Designing a minibinder against sigma-70 region 2

The target is sigma-70 region 2 from Firmicutes bacterium CAG:582: MKERFNELYQLYKNDIYRLAYSYLLNEQDSEDVIQKVYIKLYNNKKILTLSNDEAKRWLFRICINESKDILKSPWKKLKTTITNDVKDNKTKDDSLVDALNNINPDYRIPLYLFYYEGYSIKEIAKQLKKSESAIKMRLLRGKEALRKEMGGSINE

The starting design is a 77-residue minibinder: MSEEDLERIKEIAEEMAEIAKKRNPEAYEAFVRVLNSKESPEEYSRKLMHLFLRYGNKFPELRELAREGILIYLNSN

Co-folded model of the target and the binder:
């Protein structure tokens, strides 16, 4: 149990961080989400008996829920608005990650799950509690937005 | 996706695999697995898009290749 908990932590902590960061674009909030996710794992020992893939999907669901709760908070909503214009001034070498991060989360998260994590549309619909048609539409619009961010000006 | 675009994405993936061969065996094997698959052009290109996003930032040499592959995919869909 303790060994399995540590195994799942080591396997997926970076994946959980990336997903939380895709939502929150904030290092501190993403670390807070990781803590909450693994506290819930500790309190749900039946998850420790699942396969790695099943446990990962459960961890991702918790990460999504905790990230959304942070975004819904009145205090965080106000703070996010104030800091939302401050872009990370990291090196230009992270252009793939930066392009994805510049996209509205309603499109970014389905794109991330579909292309980066390899989820099916059905699985994304289940995870985000949306219809499959809604996910298809978000993927289409997200791809258009991502193309813009990566390709520069279409007019040029 | 045109045959020309599919050919170019395939060439990009092959070049990325070769760059990764000694430096990141996980990436190399992932690319080779998709390149050797017998899937429809749509599923094949989608799987390559996944690999471009996942591995494109592993090394500077891969970044511009991945960007080109992603853009070809996005412009074709």
């Amino acid at each position: 149990m303790k060994e399995r908990f540590n195994e799942l932590y080591q396997l997926y902590k970076n994946d959980i961080y990336r997903l939380a960061y895709s939502y929150l674009l904030n290092e501190q909030d993403s670390e807070d989400v990781i803590q909450k996710v693994y506290i819930k794992l500790y309190n749900n020992k039946k998850i420790l008996t699942l396969s790695n893939d099943e446990a990962k999907r459960w961890l991702f669901r918790i990460c999504i829920n905790e990230s959304k709760d942070i975004l819904k908070s009145p205090w965080k909503k106000l703070k996010t608005t104030i800091t939302n214009d401050v872009k990370d001034n990291k090196t230009k070498d992270d252009s793939l990650v930066d392009a994805l991060n510049n996209i509205n989360p309603d499109y970014r998260i389905p794109l991330y799950l579909f292309y980066y994590e390899g989820y099916s549309i059905k699985e994304i619909a289940k995870q985000l509690k949306k219809s499959e048609s809604a996910i298809k539409m978000r993927l289409l619009r997200g791809k258009e937005a991502l193309r813009k961010e990566m390709g520069g000006s279409i007019n040029e | 996706m045109s045959e020309e675009d599919l050919e170019r994405i395939k060439e990009i993936a092959e070049e990325m695999a070769e760059i990764a061969k000694k430096r990141n065996p996980e990436a190399y094997e992932a690319f080779v697995r998709v390149l050797n698959s017998k899937e429809s052009p749509e599923e094949y290109s989608r799987k390559l898009m996944h690999l471009f996003l996942r591995y494109g930032n592993k090394f500077p040499e891969l970044r511009e290749l991945a960007r080109e592959g992603i853009l070809i995919y996005l412009n074709s869909n």

The binder's helices 3 and 4 face a target site that includes the stretch D94 to V97, the aromatic run F114 to Y116, and the helix bearing K143, L146, R147 and M150. All structures and outcomes here are computed, and none is measured in a lab. Each round mutates the best binder so far, called the parent sequence, and is compared with it.

1. Q: In the binder's helix 4, Y73 hydrogen-bonds to and rests on target Y115, while L74 lies against target K143, L146 and R147. What do Y73K and L74M do?
A: Predicted affinity falls, and the parent stays. The variant has no reliable placement on the target, so its contacts are unknown. Losing the tyrosine's ring and hydroxyl may matter, but either mutation could be responsible.

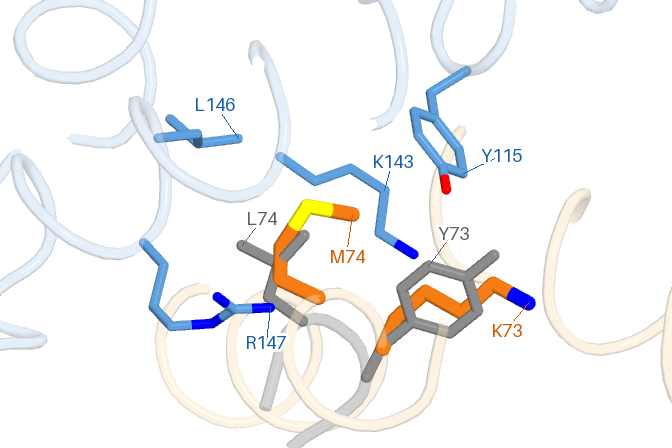
Y73K and L74M near target Y115, K143, L146 and R147, with old side chains gray, new ones orange and target residues blue. Dashes in these pictures mark polar contacts in a single prediction; the discussion ignores those that don't recur across predictions.

2. Q: In helix 3, R46 touches target F114 and Y115, and M49 touches Y115. How do R46W and M49L fare?
A: They are predicted to destabilize the complex greatly and are dropped. No dependable binding arrangement emerges. A bulky ring and a branched chain may fit these aromatics less well than the flexible originals.

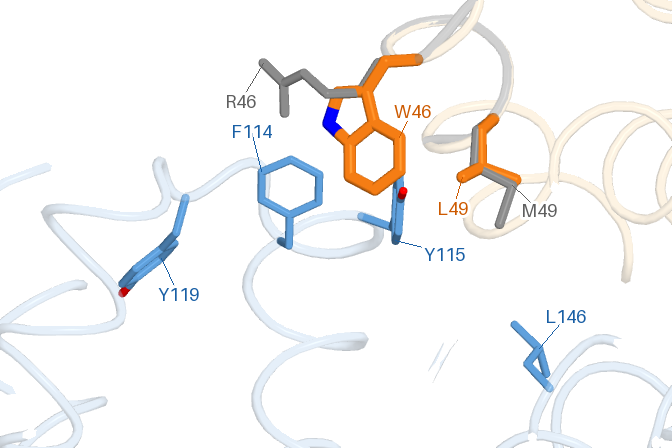
R46W and M49L, overlaid on the parent's pose, near target F114 and Y115.

3. Q: Helix 3's N57 contacts target L96. In helix 4, L71 meets target R147, M150 and G151, and N75 meets R147. What comes of N57H, L71I and N75H?
A: Computed binding goes down, so the parent stands. H57 only grazes target D94, I71 grazes M150 and H75 grazes R147. Looser packing at all three positions is the likely cost.

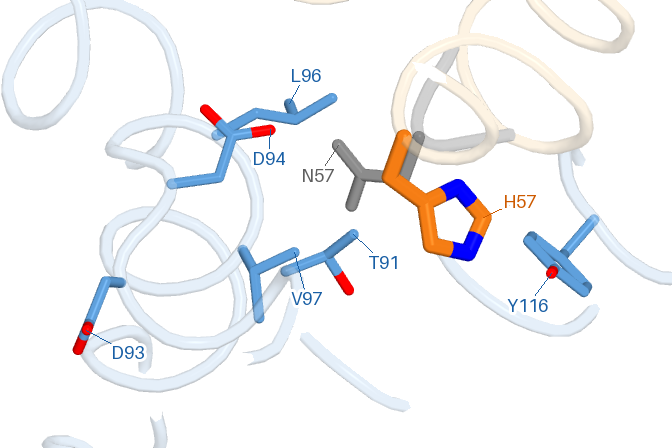
N57H near target D94, L96 and V97.

4. Q: With N57 still on target L96, and L71 on R147, M150 and G151, what about N57D and L71M?
A: Predicted affinity rises sharply, and this becomes the parent. D57 lies against target S95 and L96, hydrogen-bonding to S95 and to the backbone of L96 and V97. M71 keeps only M150, and binder R63 gains S95. A carboxylate suits the exposed backbone NH groups where a helix begins, so D57 probably drives the gain, although M71 may contribute.

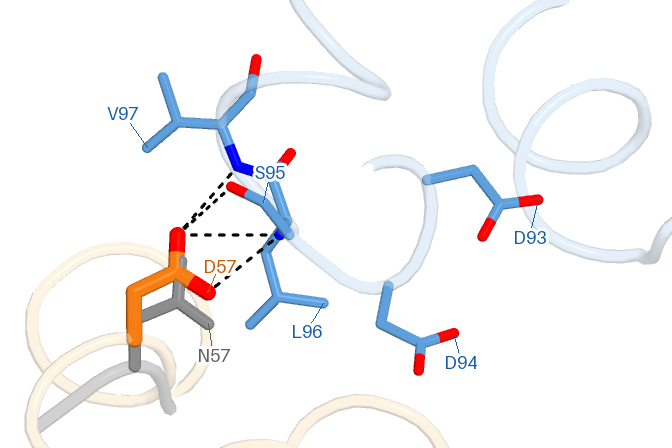
N57D beside target S95, L96 and V97.

5. Q: R46 touches target F114 and Y115, and helix 3's L53 touches Y115. Helix 4's R67 touches target L96 and M150. The arginines also hydrogen-bond to the backbone of F114 and M150, respectively. What follows from R46L, L53I and R67F?
A: The trio is expected to hurt badly and is discarded. The binder's position becomes uncertain. Neither leucine nor phenylalanine can make those side-chain hydrogen bonds, which may explain part of the loss.

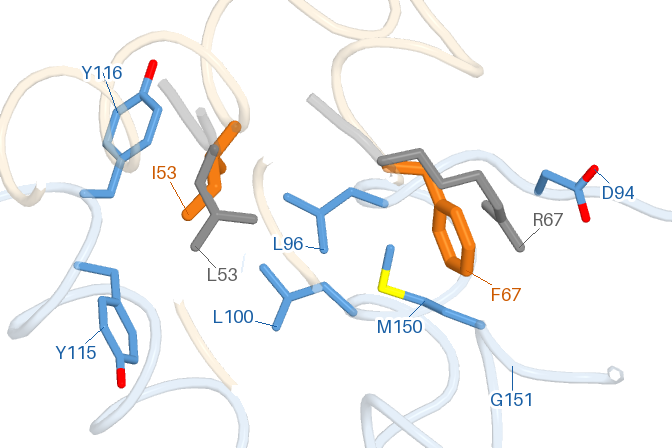
L53I and R67F near target L96, Y115 and M150.

6. Q: R67 contacts target L96 and M150, and L74 spans target K143, L146 and R147. How does the complex take R67Y and L74T?
A: Computed binding drops steeply, leaving the parent in place. Y67 touches M150 but loses L96 and the backbone hydrogen bond. T74 keeps K143 and R147 but seems too short to reach the hydrophobic L146.

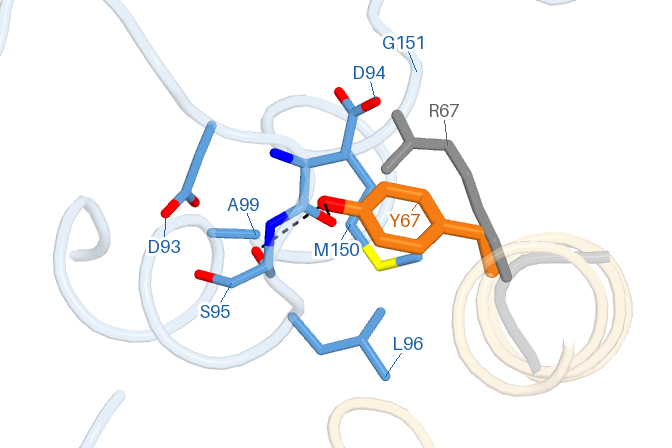
R67Y near target L96 and M150.

7. Q: D57 hydrogen-bonds with target S95, L96 and V97, while N75 just brushes target R147. What is the effect of D57N and N75S?
A: They are predicted to diminish binding greatly and are not kept. N57 merely rests on L96, binder R63 loses L96, and S75 still brushes R147. Trading a charged oxygen for an amide NH2 removes a hydrogen-bond acceptor, making position 57 the likelier cause.

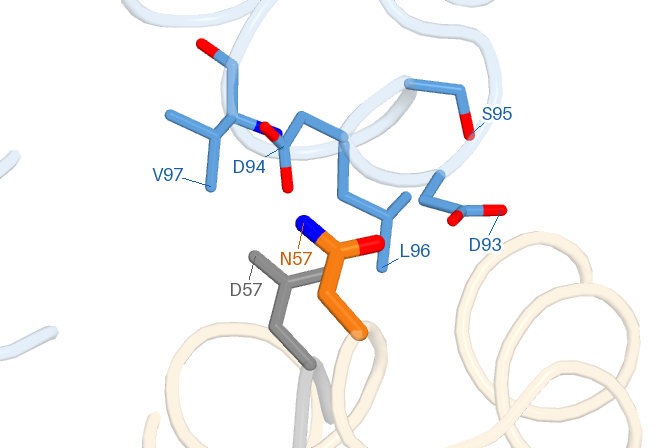
D57N beside target S95, L96 and V97.

8. Q: The binder's loop residues N24 and L62 have no lasting contact with the target. What happens with N24D and L62R?
A: The pair is predicted to boost binding and is carried forward. Neither new residue settles on the target. Binder L53, however, adds target L96, V97 and Y116, and binder R54 is no longer close to the like-charged target R18. R63 loses S95, and R67 stops packing against M150. A subtle reseating may be the benefit, but the contacts do not show how these mutations cause it.

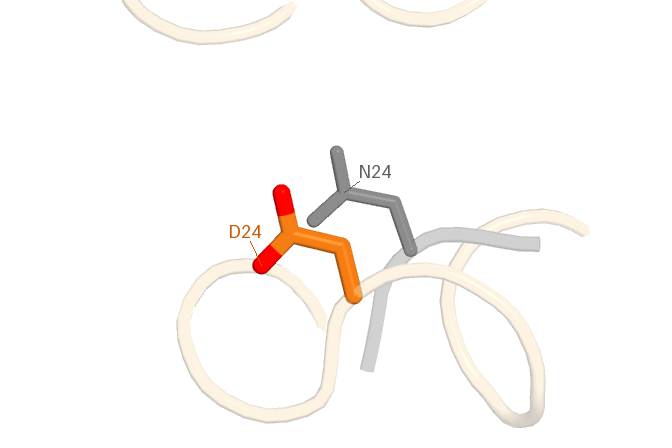
N24D, with no target residue near enough to be drawn.

9. Q: L53 now sits among target L96, V97, Y115 and Y116, and D57 holds its hydrogen bonds to S95, L96 and V97. What do L53V and D57Q bring?
A: Predicted affinity falls a long way, and the parent is retained. V53 reaches only L96 and Y116, while Q57 touches S95 without hydrogen bonding. Valine probably underfills the hydrophobic patch, and glutamine is longer than aspartate and uncharged. New bonds from binder R67 and S76 do not compensate.

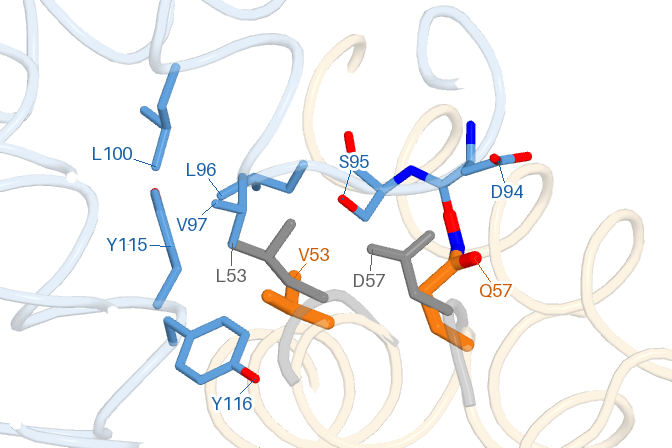
L53V and D57Q near target S95, L96, V97, Y115 and Y116.

10. Q: R46 rests on target F114, while loop residues S40 and F59 make no regular target contact. How do S40E, R46E and F59L compare?
A: Computed binding is about level, and the parent is unchanged. E46 still rests on F114, E40 and L59 remain off the interface, and binder L53 loses V97. Position 46 apparently needs no positive charge.

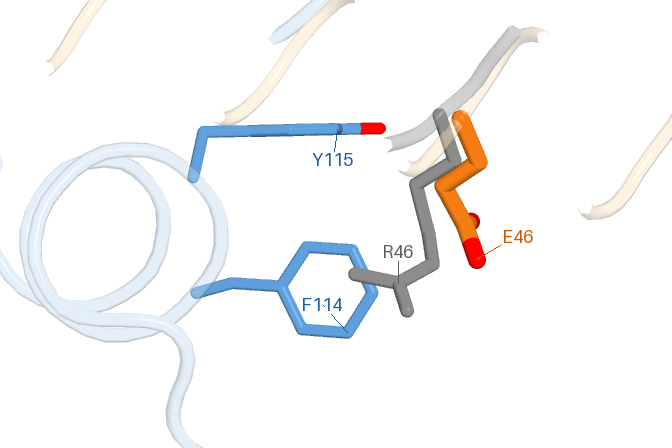
R46E beside target F114 and Y115.

11. Q: R46 contacts target F114, helix 3's F52 skims target L96, and N75 skims R147. What results from R46K, F52Y and N75E?
A: This set is predicted to destabilize the complex severely and is set aside. Each new residue keeps its predecessor's contact, and E75 forms no salt bridge with R147. Binder L53 loses L96, V97 and Y115, which may outweigh packing gained by binder I70 and M71. Which mutation disturbs it is unclear.

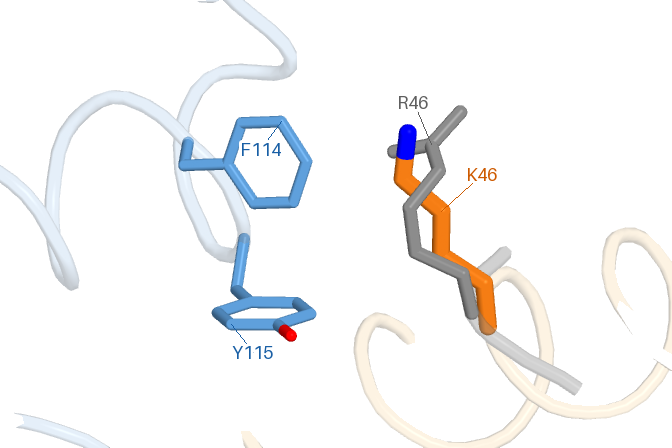
R46K beside target F114 and Y115.

12. Q: Helix 3's R54 forms salt bridges with target D15 and E117 and leans on Y116. Helix 4's R63 touches target D94 and L96, and L74 touches K143, L146 and R147. What do R54I, R63F and L74N do?
A: Computed binding plunges, and the parent remains. No trustworthy bound structure results. The set removes two positive charges near acidic target residues and puts a polar amide at a hydrophobic contact, any of which could be costly.

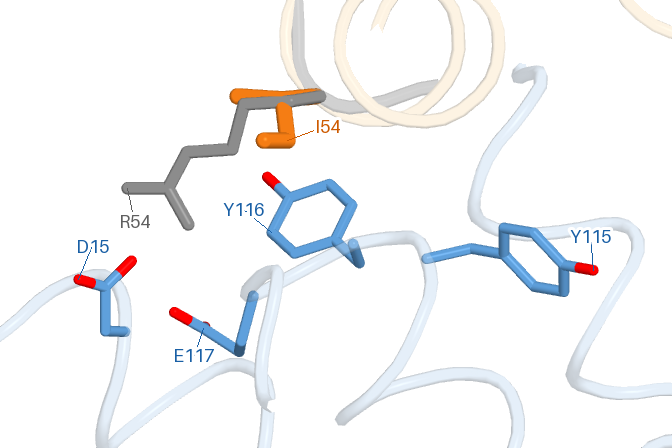
R54I, overlaid on the parent's pose, near target D15, Y116 and E117.

13. Q: L53 contacts target L96, V97, Y115 and Y116, and its neighbor R54 pairs with target D15 and E117. How do L53Q and R54V turn out?
A: They are expected to hurt greatly and go no further. The variant cannot be placed with confidence. Presumably glutamine is too polar for the patch, and valine cannot replace the salt bridges.

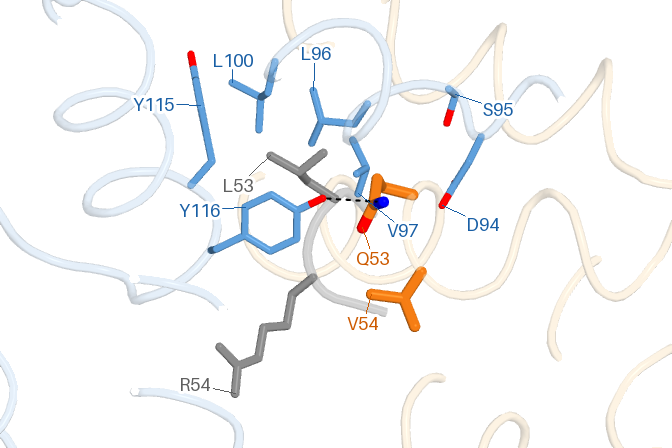
L53Q and R54V near target L96, V97, Y115 and Y116.

14. Q: Helix 4's A66 lightly touches target L96, and L74 lies on K143, L146 and R147. What about A66L and L74M?
A: Predicted affinity falls steeply, so neither is adopted. M74 keeps all three partners and L66 presses on L96, but binder L53 loses L96 and V97, R67 loses L96, and R54 nears target R18 again. The larger residue at 66 may crowd out better contacts, though M74 could share the blame.

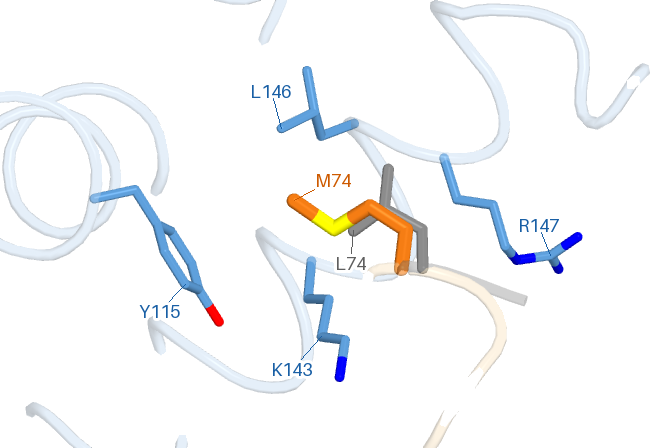
L74M against target K143, L146 and R147.

15. Q: R46 touches target F114, F52 skims L96, and R63 touches D94 and L96. What comes of R46L, F52M and R63N?
A: They are predicted to diminish binding sharply, and the parent holds. L46 shifts to target Y115, M52 still skims L96, and N63 hydrogen-bonds to the backbone of D94 but leaves L96. Binder H50 and R67 gain bonds to the target backbone, yet L53 loses V97 and Y73 loses its hydrogen bond to Y115. Those losses may count for more.

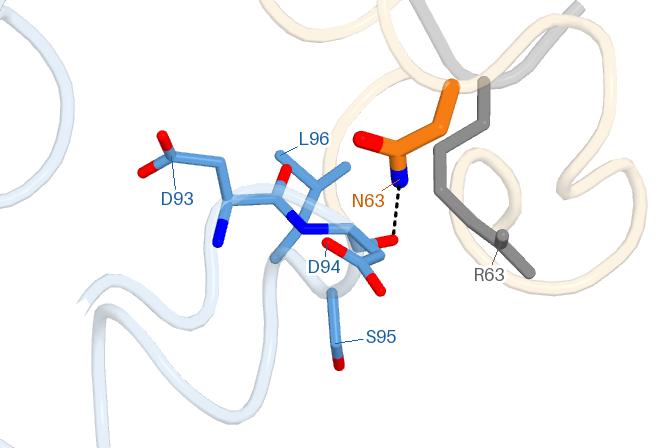
R63N near target D94 and L96.

16. Q: Helix 1's I9 has no stable target contact, R46 rests on target F114, and helix 4's I70 rests on M150. How do I9M, R46E and I70M fare?
A: Computed binding goes up, giving a new parent. M9 stays off the interface, E46 keeps F114, and M70 reaches both L96 and M150. Since R46E was part of a neutral set in round 10, the long, flexible methionine bridging two hydrophobic residues is the likeliest source, though it is not tested alone.

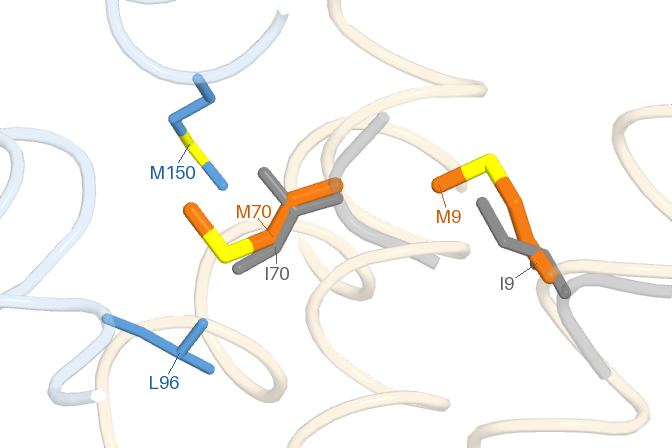
I70M and I9M, with target L96 and M150.

17. Q: R63 lies on target L96, which A66 only brushes. What is the effect of R63P and A66Q?
A: They are predicted to destabilize the complex strongly and are left behind. Q66 contacts L96, but P63 loses touch with the target. Binder D57 loses S95, including the hydrogen bond, and L53 loses V97. Proline may distort the helix, or added bulk at 66 may again displace its neighbors.

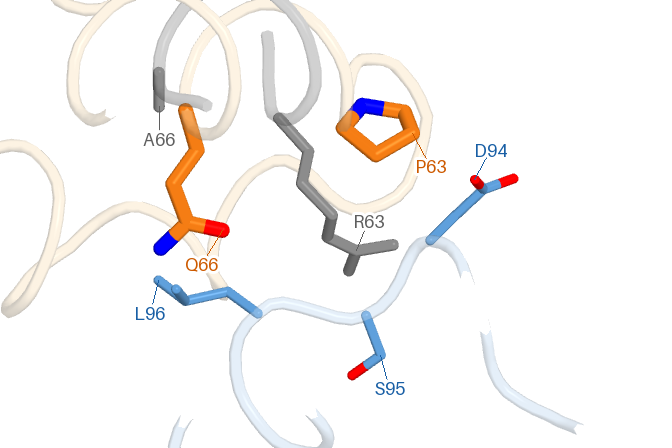
R63P and A66Q near target D94, S95 and L96.

18. Q: D57 hydrogen-bonds with target S95, L96 and V97, and Y73 bonds to and rests on target Y115. What follows from D57W and Y73I?
A: Predicted affinity falls heavily, and the parent is kept. W57 lies against target R18, V97 and Y116 without aspartate's hydrogen bonds, and I73 has no lasting contact. Binder E46 trades F114 for a hydrogen bond to Y115 and a salt bridge with K143, while L53 loses V97 and Y116. Removing two anchors at once probably shifts the binder.

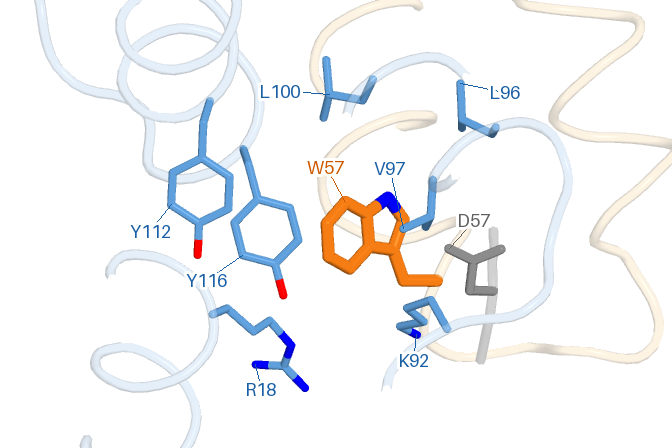
D57W near target R18, V97 and Y116.

The best design is that of round 16, carrying I9M, N24D, R46E, N57D, L62R, I70M and L71M. Its interface is modelled with confidence, and its predicted affinity is far above the starting design's: MSEEDLERMKEIAEEMAEIAKKRDPEAYEAFVRVLNSKESPEEYSEKLMHLFLRYGDKFPERRELAREGMMIYLNSN

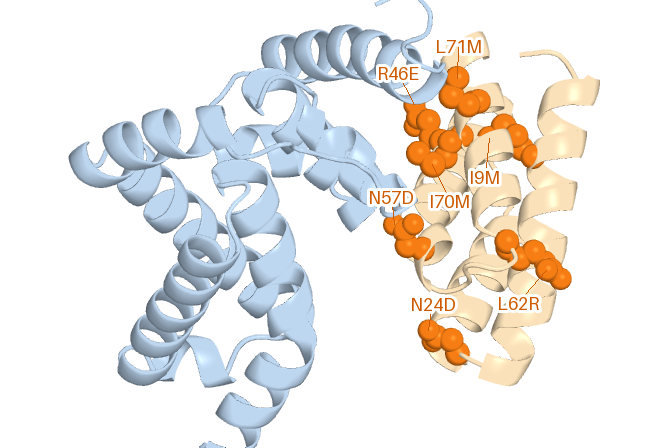
The final complex, with the target pale blue, the binder pale orange and side chains that differ from the start as orange spheres.

What does this target want from a binder? Because the mutations come in groups, individual preferences are inferences. The predictions most clearly favor aspartate at binder position 57, accepting hydrogen bonds from target S95 and the backbone of L96 and V97. They also favor hydrophobic side chains that fit closely: leucine at 53 among target L96, V97, Y115 and Y116, methionines at 70 and 71 against M150, and leucine at 74 reaching L146.

Binder M49, H50 and Y73 surround target Y115, with the histidine and tyrosine supplying hydrogen bonds. Arginine suits 54, opposite target D15 and E117, and also 63 and 67, along L96. Position 46 accepts arginine or glutamate against F114, and loop changes away from the interface can help indirectly.

The predictions argue against replacing D57, even with asparagine, putting shorter or polar residues at 53 or 74, removing the ring at 73, swapping out the arginines at 54, 63 and 67, or enlarging A66. A new contact is not expected to pay when it displaces the existing ones around target L96 and V97.